User: How does a small helical protein grip a site that mixes greasy side chains with charged ones and exposed backbone? The target is an SgcJ/EcaC family oxidoreductase from an Actinomycetes bacterium, possibly just one domain of it.

Target: MVSPEQVQHVVDAYVAGTNAEERAAVLALFRPDAVWHDPVGQPPHVGHEGIGAFWDQVHALAERIELVPGDVIVAGNEAAMVFKIHTVVGGTSMEMDAVEIFEIGDDGRIVTLKAYWDMSRARTRPERG

Starting minibinder: MTKEELKKLYEEFVEHMPSFDDEEIKKLLEGVKENGSDETYEFYYELFESGKLDEEVRRQLAYIAFFIFFLSGGDPEEMLREFIKGV

Modelled complex:
Amino acid sequence: MVSPEQVQHVVDAYVAGTNAEERAAVLALFRPDAVWHDPVGQPPHVGHEGIGAFWDQVHALAERIELVPGDVIVAGNEAAMVFKIHTVVGGTSMEMDAVEIFEIGDDGRIVTLKAYWDMSRARTRPERG
Amino acid sequence: MTKEELKKLYEEFVEHMPSFDDEEIKKLLEGVKENGSDETYEFYYELFESGKLDEEVRRQLAYIAFFIFFLSGGDPEEMLREFIKGV
């Protein structure tokens, strides 16, 4: 069983790696057969190949992605993170509230990641105001 | 599809935005309303209605509409086909 400190570390590394656009570091947090539901309700991104493709596609469209963590609650081998996603697209900012649920395996890697967000709740603000 | 292919479709869509007439802009705005947020829709709709959708704002709308459509599970090639090859 992974420790709460190990679970917290994975969440922190996911946030830091995403914000620094470190593809390889973020991918390494996932098991090779991990499943990332983003958002929940659409076909998931499976394994390093599927997760990497999702990463590449989103970063091809977005100029910048920033995760702004709020509360992170660790329970057993899982964590729930409440956070905001700030995205710059075509010189315009979008911001969404989101929740991600992390399930961490015995090896300290992500087994499942589930992202809850809804585009109908997105807030849009032109960068030039 | 590869990120290069996706980015090319994205830029191609945005580059055709200046040629869109009012009906095509309305269609794009309806897509934003359907797949995005009311706040995003209302912001661009007010600019459209007031005649303030200049070329820069149109490009912003195109980028955002494409992004929203893609994240909603839409097919980028279908979107281009619908707007570029005539509706």

Model: It has to cover the nonpolar surface without stranding polar groups that give up their water. All structures and binding effects here come from computation, not measurement. Each candidate is compared with the working design, initially your starting sequence, and substitutions always refer to the binder.

User: Is Lys3Asn/Phe67Leu something I'd regret ordering?

Model: Probably; predicted binding gets worse. In helix 1, Asn3 meets the target's Asp56 as lysine does, but without a complementary charge. In helix 4, Leu67 keeps the target's Leu61, Val89 and Met94 but falls short of Thr87, which phenylalanine reaches. Either change could be responsible.

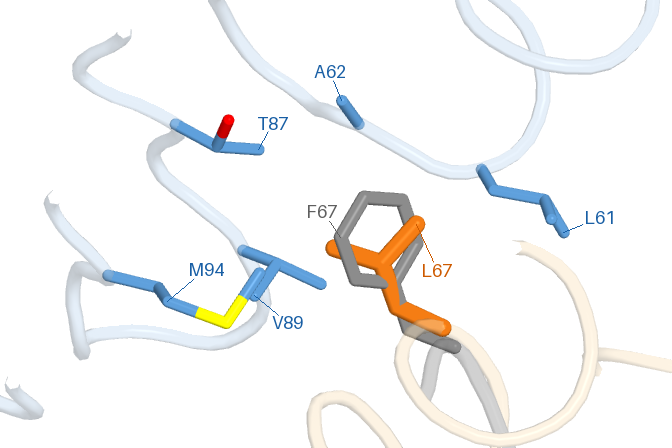
Phe67Leu near the target's Leu61, Thr87, Val89 and Met94, with the old side chain gray, the new one orange and target residues blue. In every panel, a dashed line is a polar contact in that particular model; only those that persist from model to model count as bonds in the text.

User: Tyr63Phe/Ser72Asp: keep or toss?

Model: Toss; modelled binding worsens. Phe63 adds the target's Leu61 and Val89 to tyrosine's contact with Gly90, while position 72 only grazes the target's Gln42 either way. However, the binder's Tyr10 loses its hydrogen bond and packing with Leu61, which may outweigh the gain.

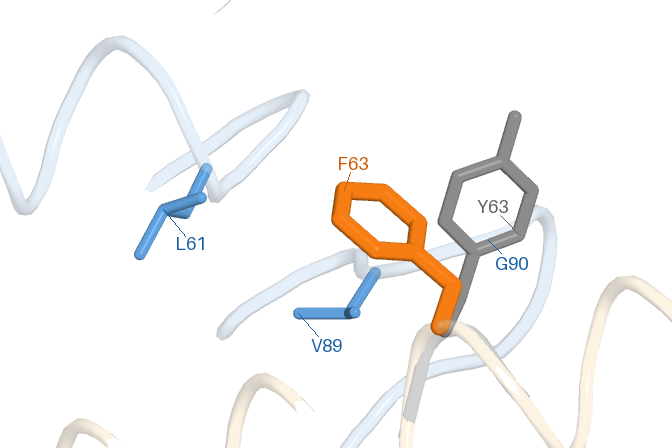
Tyr63Phe beside the target's Leu61, Val89 and Gly90.

User: Would Tyr10Arg/Ile64Val help or hurt the interaction?

Model: Help, by prediction, so this becomes the working design. Like tyrosine, Arg10 in helix 1 lies against the target's Leu61 and hydrogen-bonds to its backbone, a job suited to a long chain with a donor tip. Val64 keeps the target's Thr92 but gives up Met94. These contacts don't explain the gain.

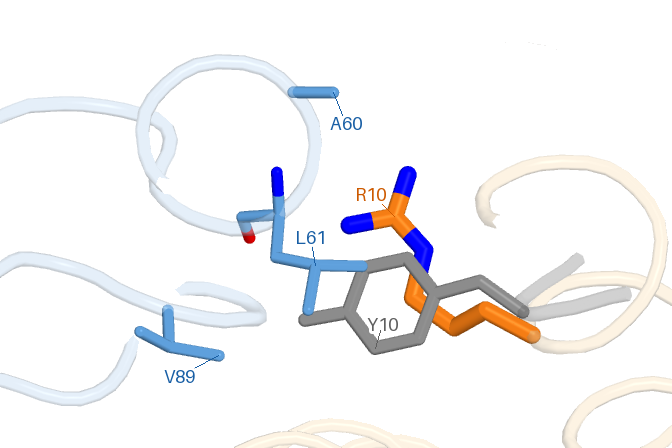
Tyr10Arg beside the target's Ala60, Leu61 and Val89.

User: What verdict would you give Ser37Met/Ile68Leu/Leu71Tyr?

Model: Very unfavourable; predicted binding drops sharply, and the binder can't be placed reliably. In the working design, loop residue Ser37 hydrogen-bonds to the backbone of the target's Ala122, while Ile68 and Leu71 touch its Met119. Added bulk at 37 or 71 might crowd the interface, but that is a guess.

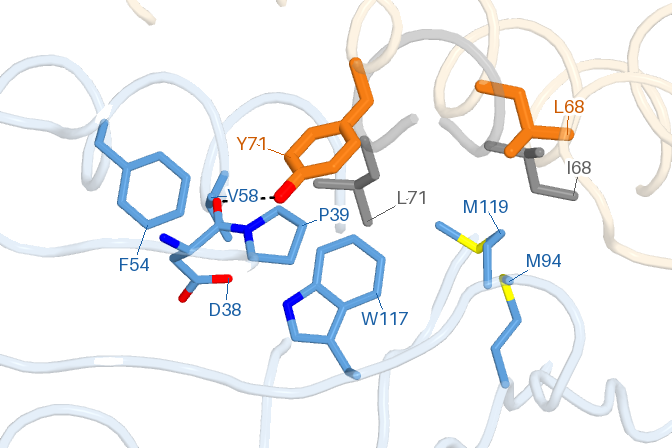
Leu71Tyr and Ile68Leu near the target's Phe54, Val58, Met94, Trp117 and Met119.

User: Would I regret ordering Phe43Arg/Tyr44His/Tyr63Val?

Model: Probably; computed binding gets much worse. In helix 3, Arg43 still meets the target's Pro126, and His44 loses tyrosine's faint touch on Thr92. Val63 retains the target's Val89 and Gly90. So little changes that the cause is unclear, though arginine could be repelled by the target's nearby arginines.

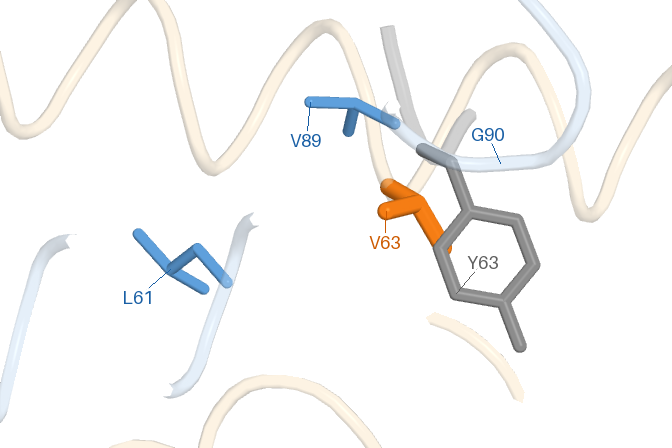
Tyr63Val beside the target's Leu61, Val89 and Gly90.

User: Keep or toss Leu6Glu/Glu39Met?

Model: Toss; predicted binding is far weaker, with no trustworthy arrangement of the complex. Leu6 normally rests on the target's Gln57 and Leu61, and Glu39 on its Arg123. The pair puts charge on a greasy contact and removes an acid from a basic region, both plausible costs.

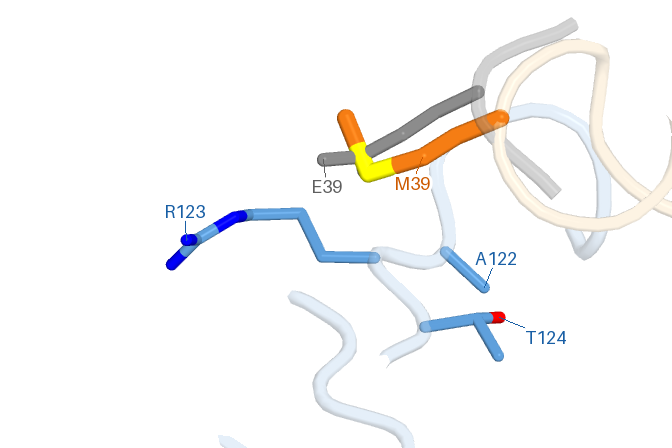
Glu39Met near the target's Ala122, Arg123 and Thr124.

User: Does Leu6Met/Phe43Leu/Leu71His help or hurt?

Model: It hurts badly in the model. Met6 keeps leucine's partners, Leu43 adds the target's Thr124 to Pro126, and His71 adds its Trp117 to Met119. The extra contacts don't account for a loss, though polar histidine may be poorly suited to those nonpolar neighbours.

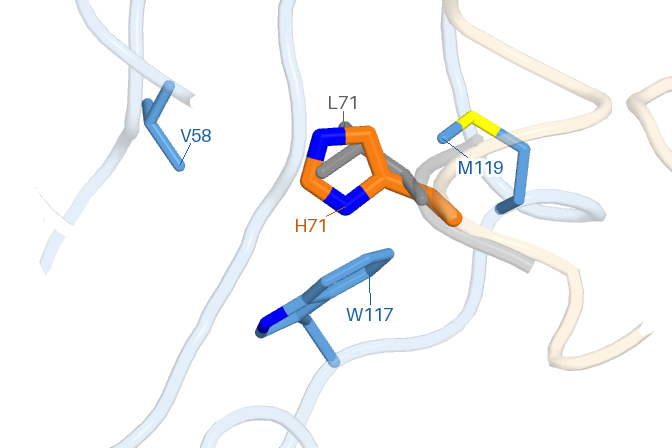
Leu71His beside the target's Val58, Trp117 and Met119.

User: Your verdict on Glu39Asp/Tyr44Phe?

Model: Favourable; predicted binding goes up, and both substitutions join the working design. Asp39 keeps glutamate's contact with the target's Arg123 and adds a hydrogen bond to the Thr124 backbone, perhaps because the shorter acid is better placed. Phe44, like tyrosine, merely brushes the target's Thr92, and the binder's Phe43 gains Arg125. Neither substitution is tested alone.

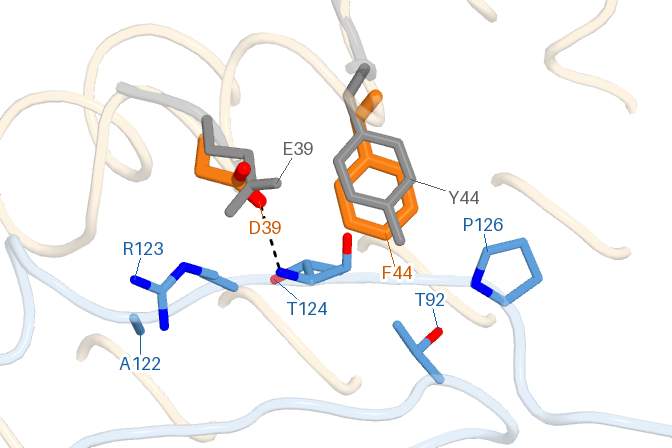
Glu39Asp and Tyr44Phe near the target's Thr92, Arg123, Thr124 and Pro126.

User: Is Ser37Phe/Ser72Asn an order I'd regret?

Model: Probably; expected binding gets much worse. Phe37 reaches the target's Met94 and Met119 but loses serine's hydrogen bond to Ala122. Asn72 picks up the target's Gln42 and Met119 as the binder's Leu71 loses both, and Ile68 also leaves Met119. The ring may be displacing helix 4.

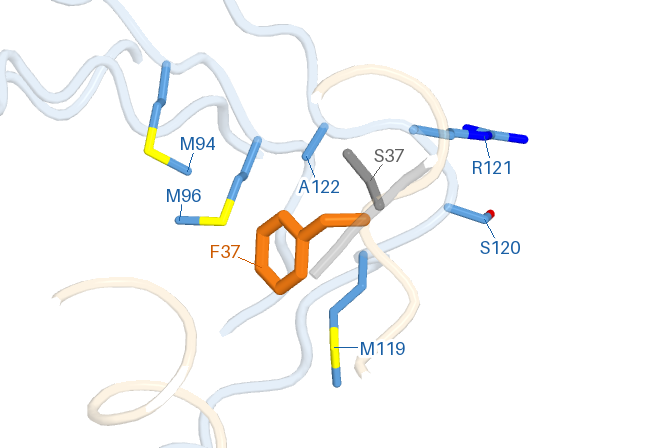
Ser37Phe among the target's Met94, Met119, Ser120 and Ala122.

User: Ser37Leu/Ile68Val: keep or toss?

Model: Toss; modelled binding falls steeply. Leu37 trades the target's Ser120 and Ala122 for Met119. The smaller Val68 leaves the target's Met94 and hardly reaches Met119. The binder's Asp39 also loses its hold on Arg123 and Thr124, suggesting that the disturbance spreads along this strand.

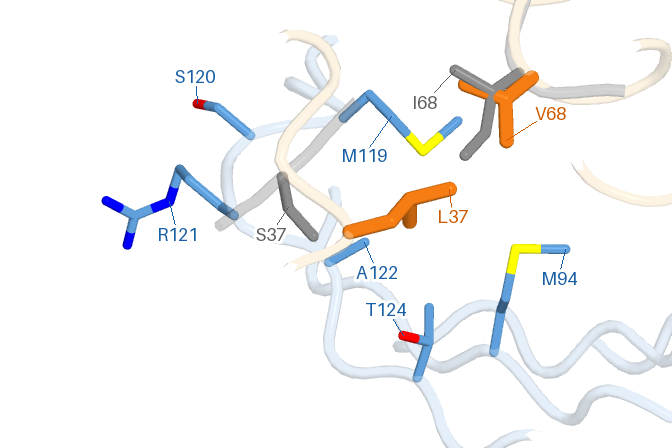
Ser37Leu and Ile68Val near the target's Met94, Met119, Ser120 and Ala122.

User: Would Lys7Arg/Asp39Val help or hurt?

Model: Hurt, and greatly, the prediction says. Arg7 adds a hydrogen bond to the backbone of the target's Ala60, which lysine only touches, but the binder's Arg10 loses its own bond there. Val39 has no carboxylate for the target's Thr124 backbone and scarcely meets Arg123, which is the likelier cost.

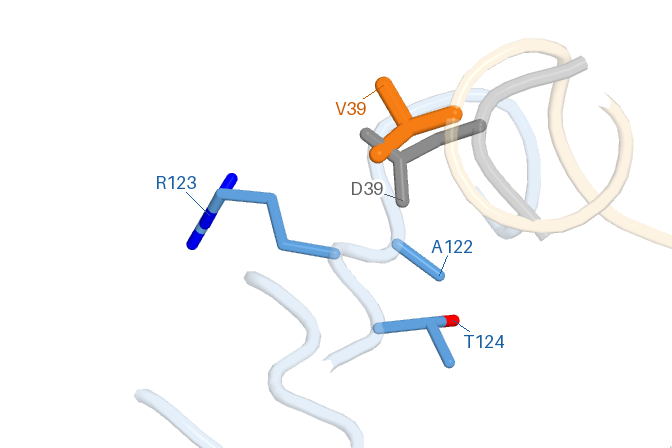
Asp39Val beside the target's Ala122, Arg123 and Thr124.

User: How would you judge Phe43Glu/Tyr63Lys?

Model: Neutral; predicted binding is roughly flat, and the working design stays. Glu43 keeps the target's Thr124 and Pro126 but loses Arg125, while Lys63 meets Gly90 as tyrosine does. Neither ring seems essential, although opposing effects could be cancelling.

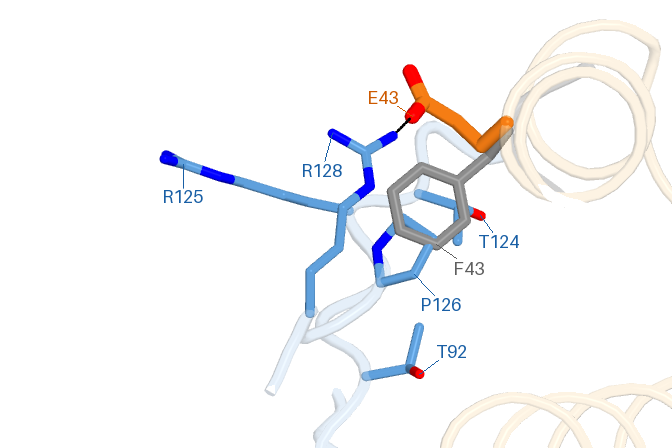
Phe43Glu near the target's Thr124, Arg125 and Pro126.

User: Would I regret Phe70Leu/Leu71Thr?

Model: Probably; computed binding is far worse. In helix 4, Leu70 holds the target's Leu61 but loses Gln57. Thr71 keeps the backbone hydrogen bond to the target's Gln42 yet loses Trp117 and Met119. Shrinking both neighbours likely leaves nonpolar surface poorly covered.

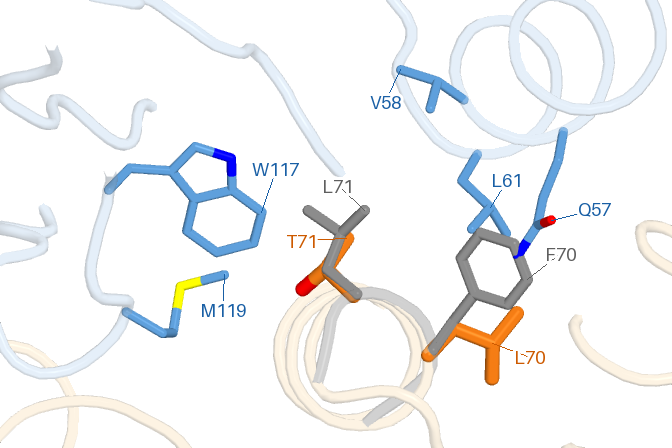
Leu71Thr and Phe70Leu near the target's Gln57, Leu61, Trp117 and Met119.

User: And Tyr63Gln/Phe70Leu, keep or toss?

Model: Toss; predicted binding worsens. Gln63 preserves the contact with the target's Gly90, while Leu70 again loses Gln57. That repeat suggests phenylalanine's reach matters, though glutamine may share the blame.

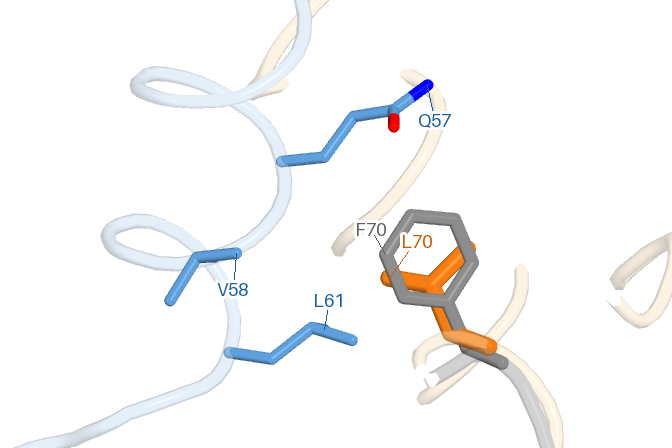
Phe70Leu beside the target's Gln57, Val58 and Leu61.

User: Does Gln60Asn/Tyr63Lys/Leu71Met help or hurt?

Model: It is predicted to help, and becomes the working design. Met71 keeps leucine's contacts and extends to the target's Phe54 and Val58, so a flexible, unbranched chain seems to suit this hydrophobic pocket. Asn60 settles on the target's Gly90, which glutamine only skims, and Lys63 stays there too. The gain belongs to the three together.

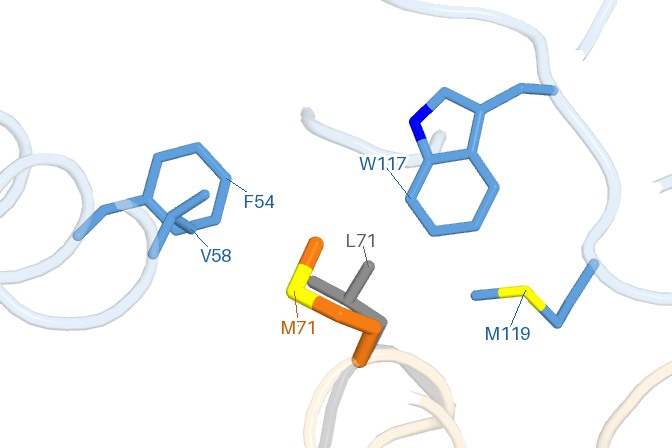
Leu71Met among the target's Phe54, Val58, Trp117 and Met119.

User: What's the verdict on Arg10Met/Ser37Met?

Model: Strongly unfavourable; modelled binding goes far down. Met10 still touches the target's Leu61 but cannot donate arginine's hydrogen bond. Met37 gains the target's Met94 and Met119 while losing Ser120 and the bond to Ala122. The added grease apparently cannot replace these polar anchors.

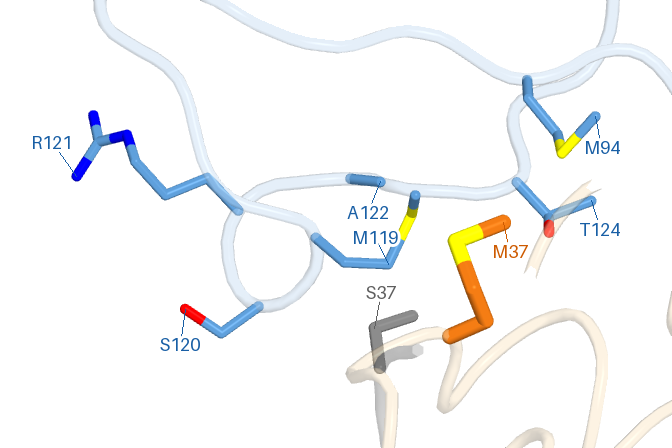
Ser37Met near the target's Met94, Met119, Ser120 and Ala122.

User: Which design comes out best overall?

Model: The one carrying Tyr10Arg/Glu39Asp/Tyr44Phe/Gln60Asn/Tyr63Lys/Ile64Val/Leu71Met. It is predicted to bind far better than the start, and its interface is modelled with confidence.

Final design: MTKEELKKLREEFVEHMPSFDDEEIKKLLEGVKENGSDDTYEFFYELFESGKLDEEVRRNLAKVAFFIFFMSGGDPEEMLREFIKGV

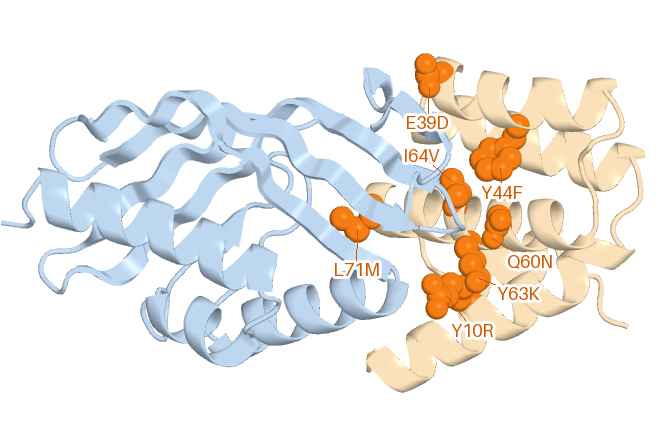
The final complex, with the target pale blue, the binder pale orange and side chains that differ from the start as orange spheres.

User: So what does this target want from a binder?

Model: The predictions favor a hydrophobic centre flanked by hydrogen bonds to the target's backbone, though substitutions come in groups, so each preference is an inference. The binder's Leu6, Phe66, Phe67 and Phe70 surround the target's Leu61, Ile68 covers its Met94 and Met119, and flexible Met71 reaches its Phe54, Val58 and Trp117.

Around that centre, they favor a long donor such as arginine at binder position 10 for the Leu61 backbone, and a small serine at 37 against Ala122. At 39 they favor aspartate, which bonds to the Thr124 backbone and, in the final model, forms a salt bridge with Arg125. The binder's Thr40 also hydrogen-bonds to Thr124. Positions 43 and 63 appear able to do without a ring, though not every replacement fares well.

They argue against bulky hydrophobic residues at 37, nonpolar ones at 39, smaller side chains at 67, 68 and 70, and polar or aromatic ones at 71. Extra contacts alone are a poor guide, especially when they come at the price of an existing hydrogen bond.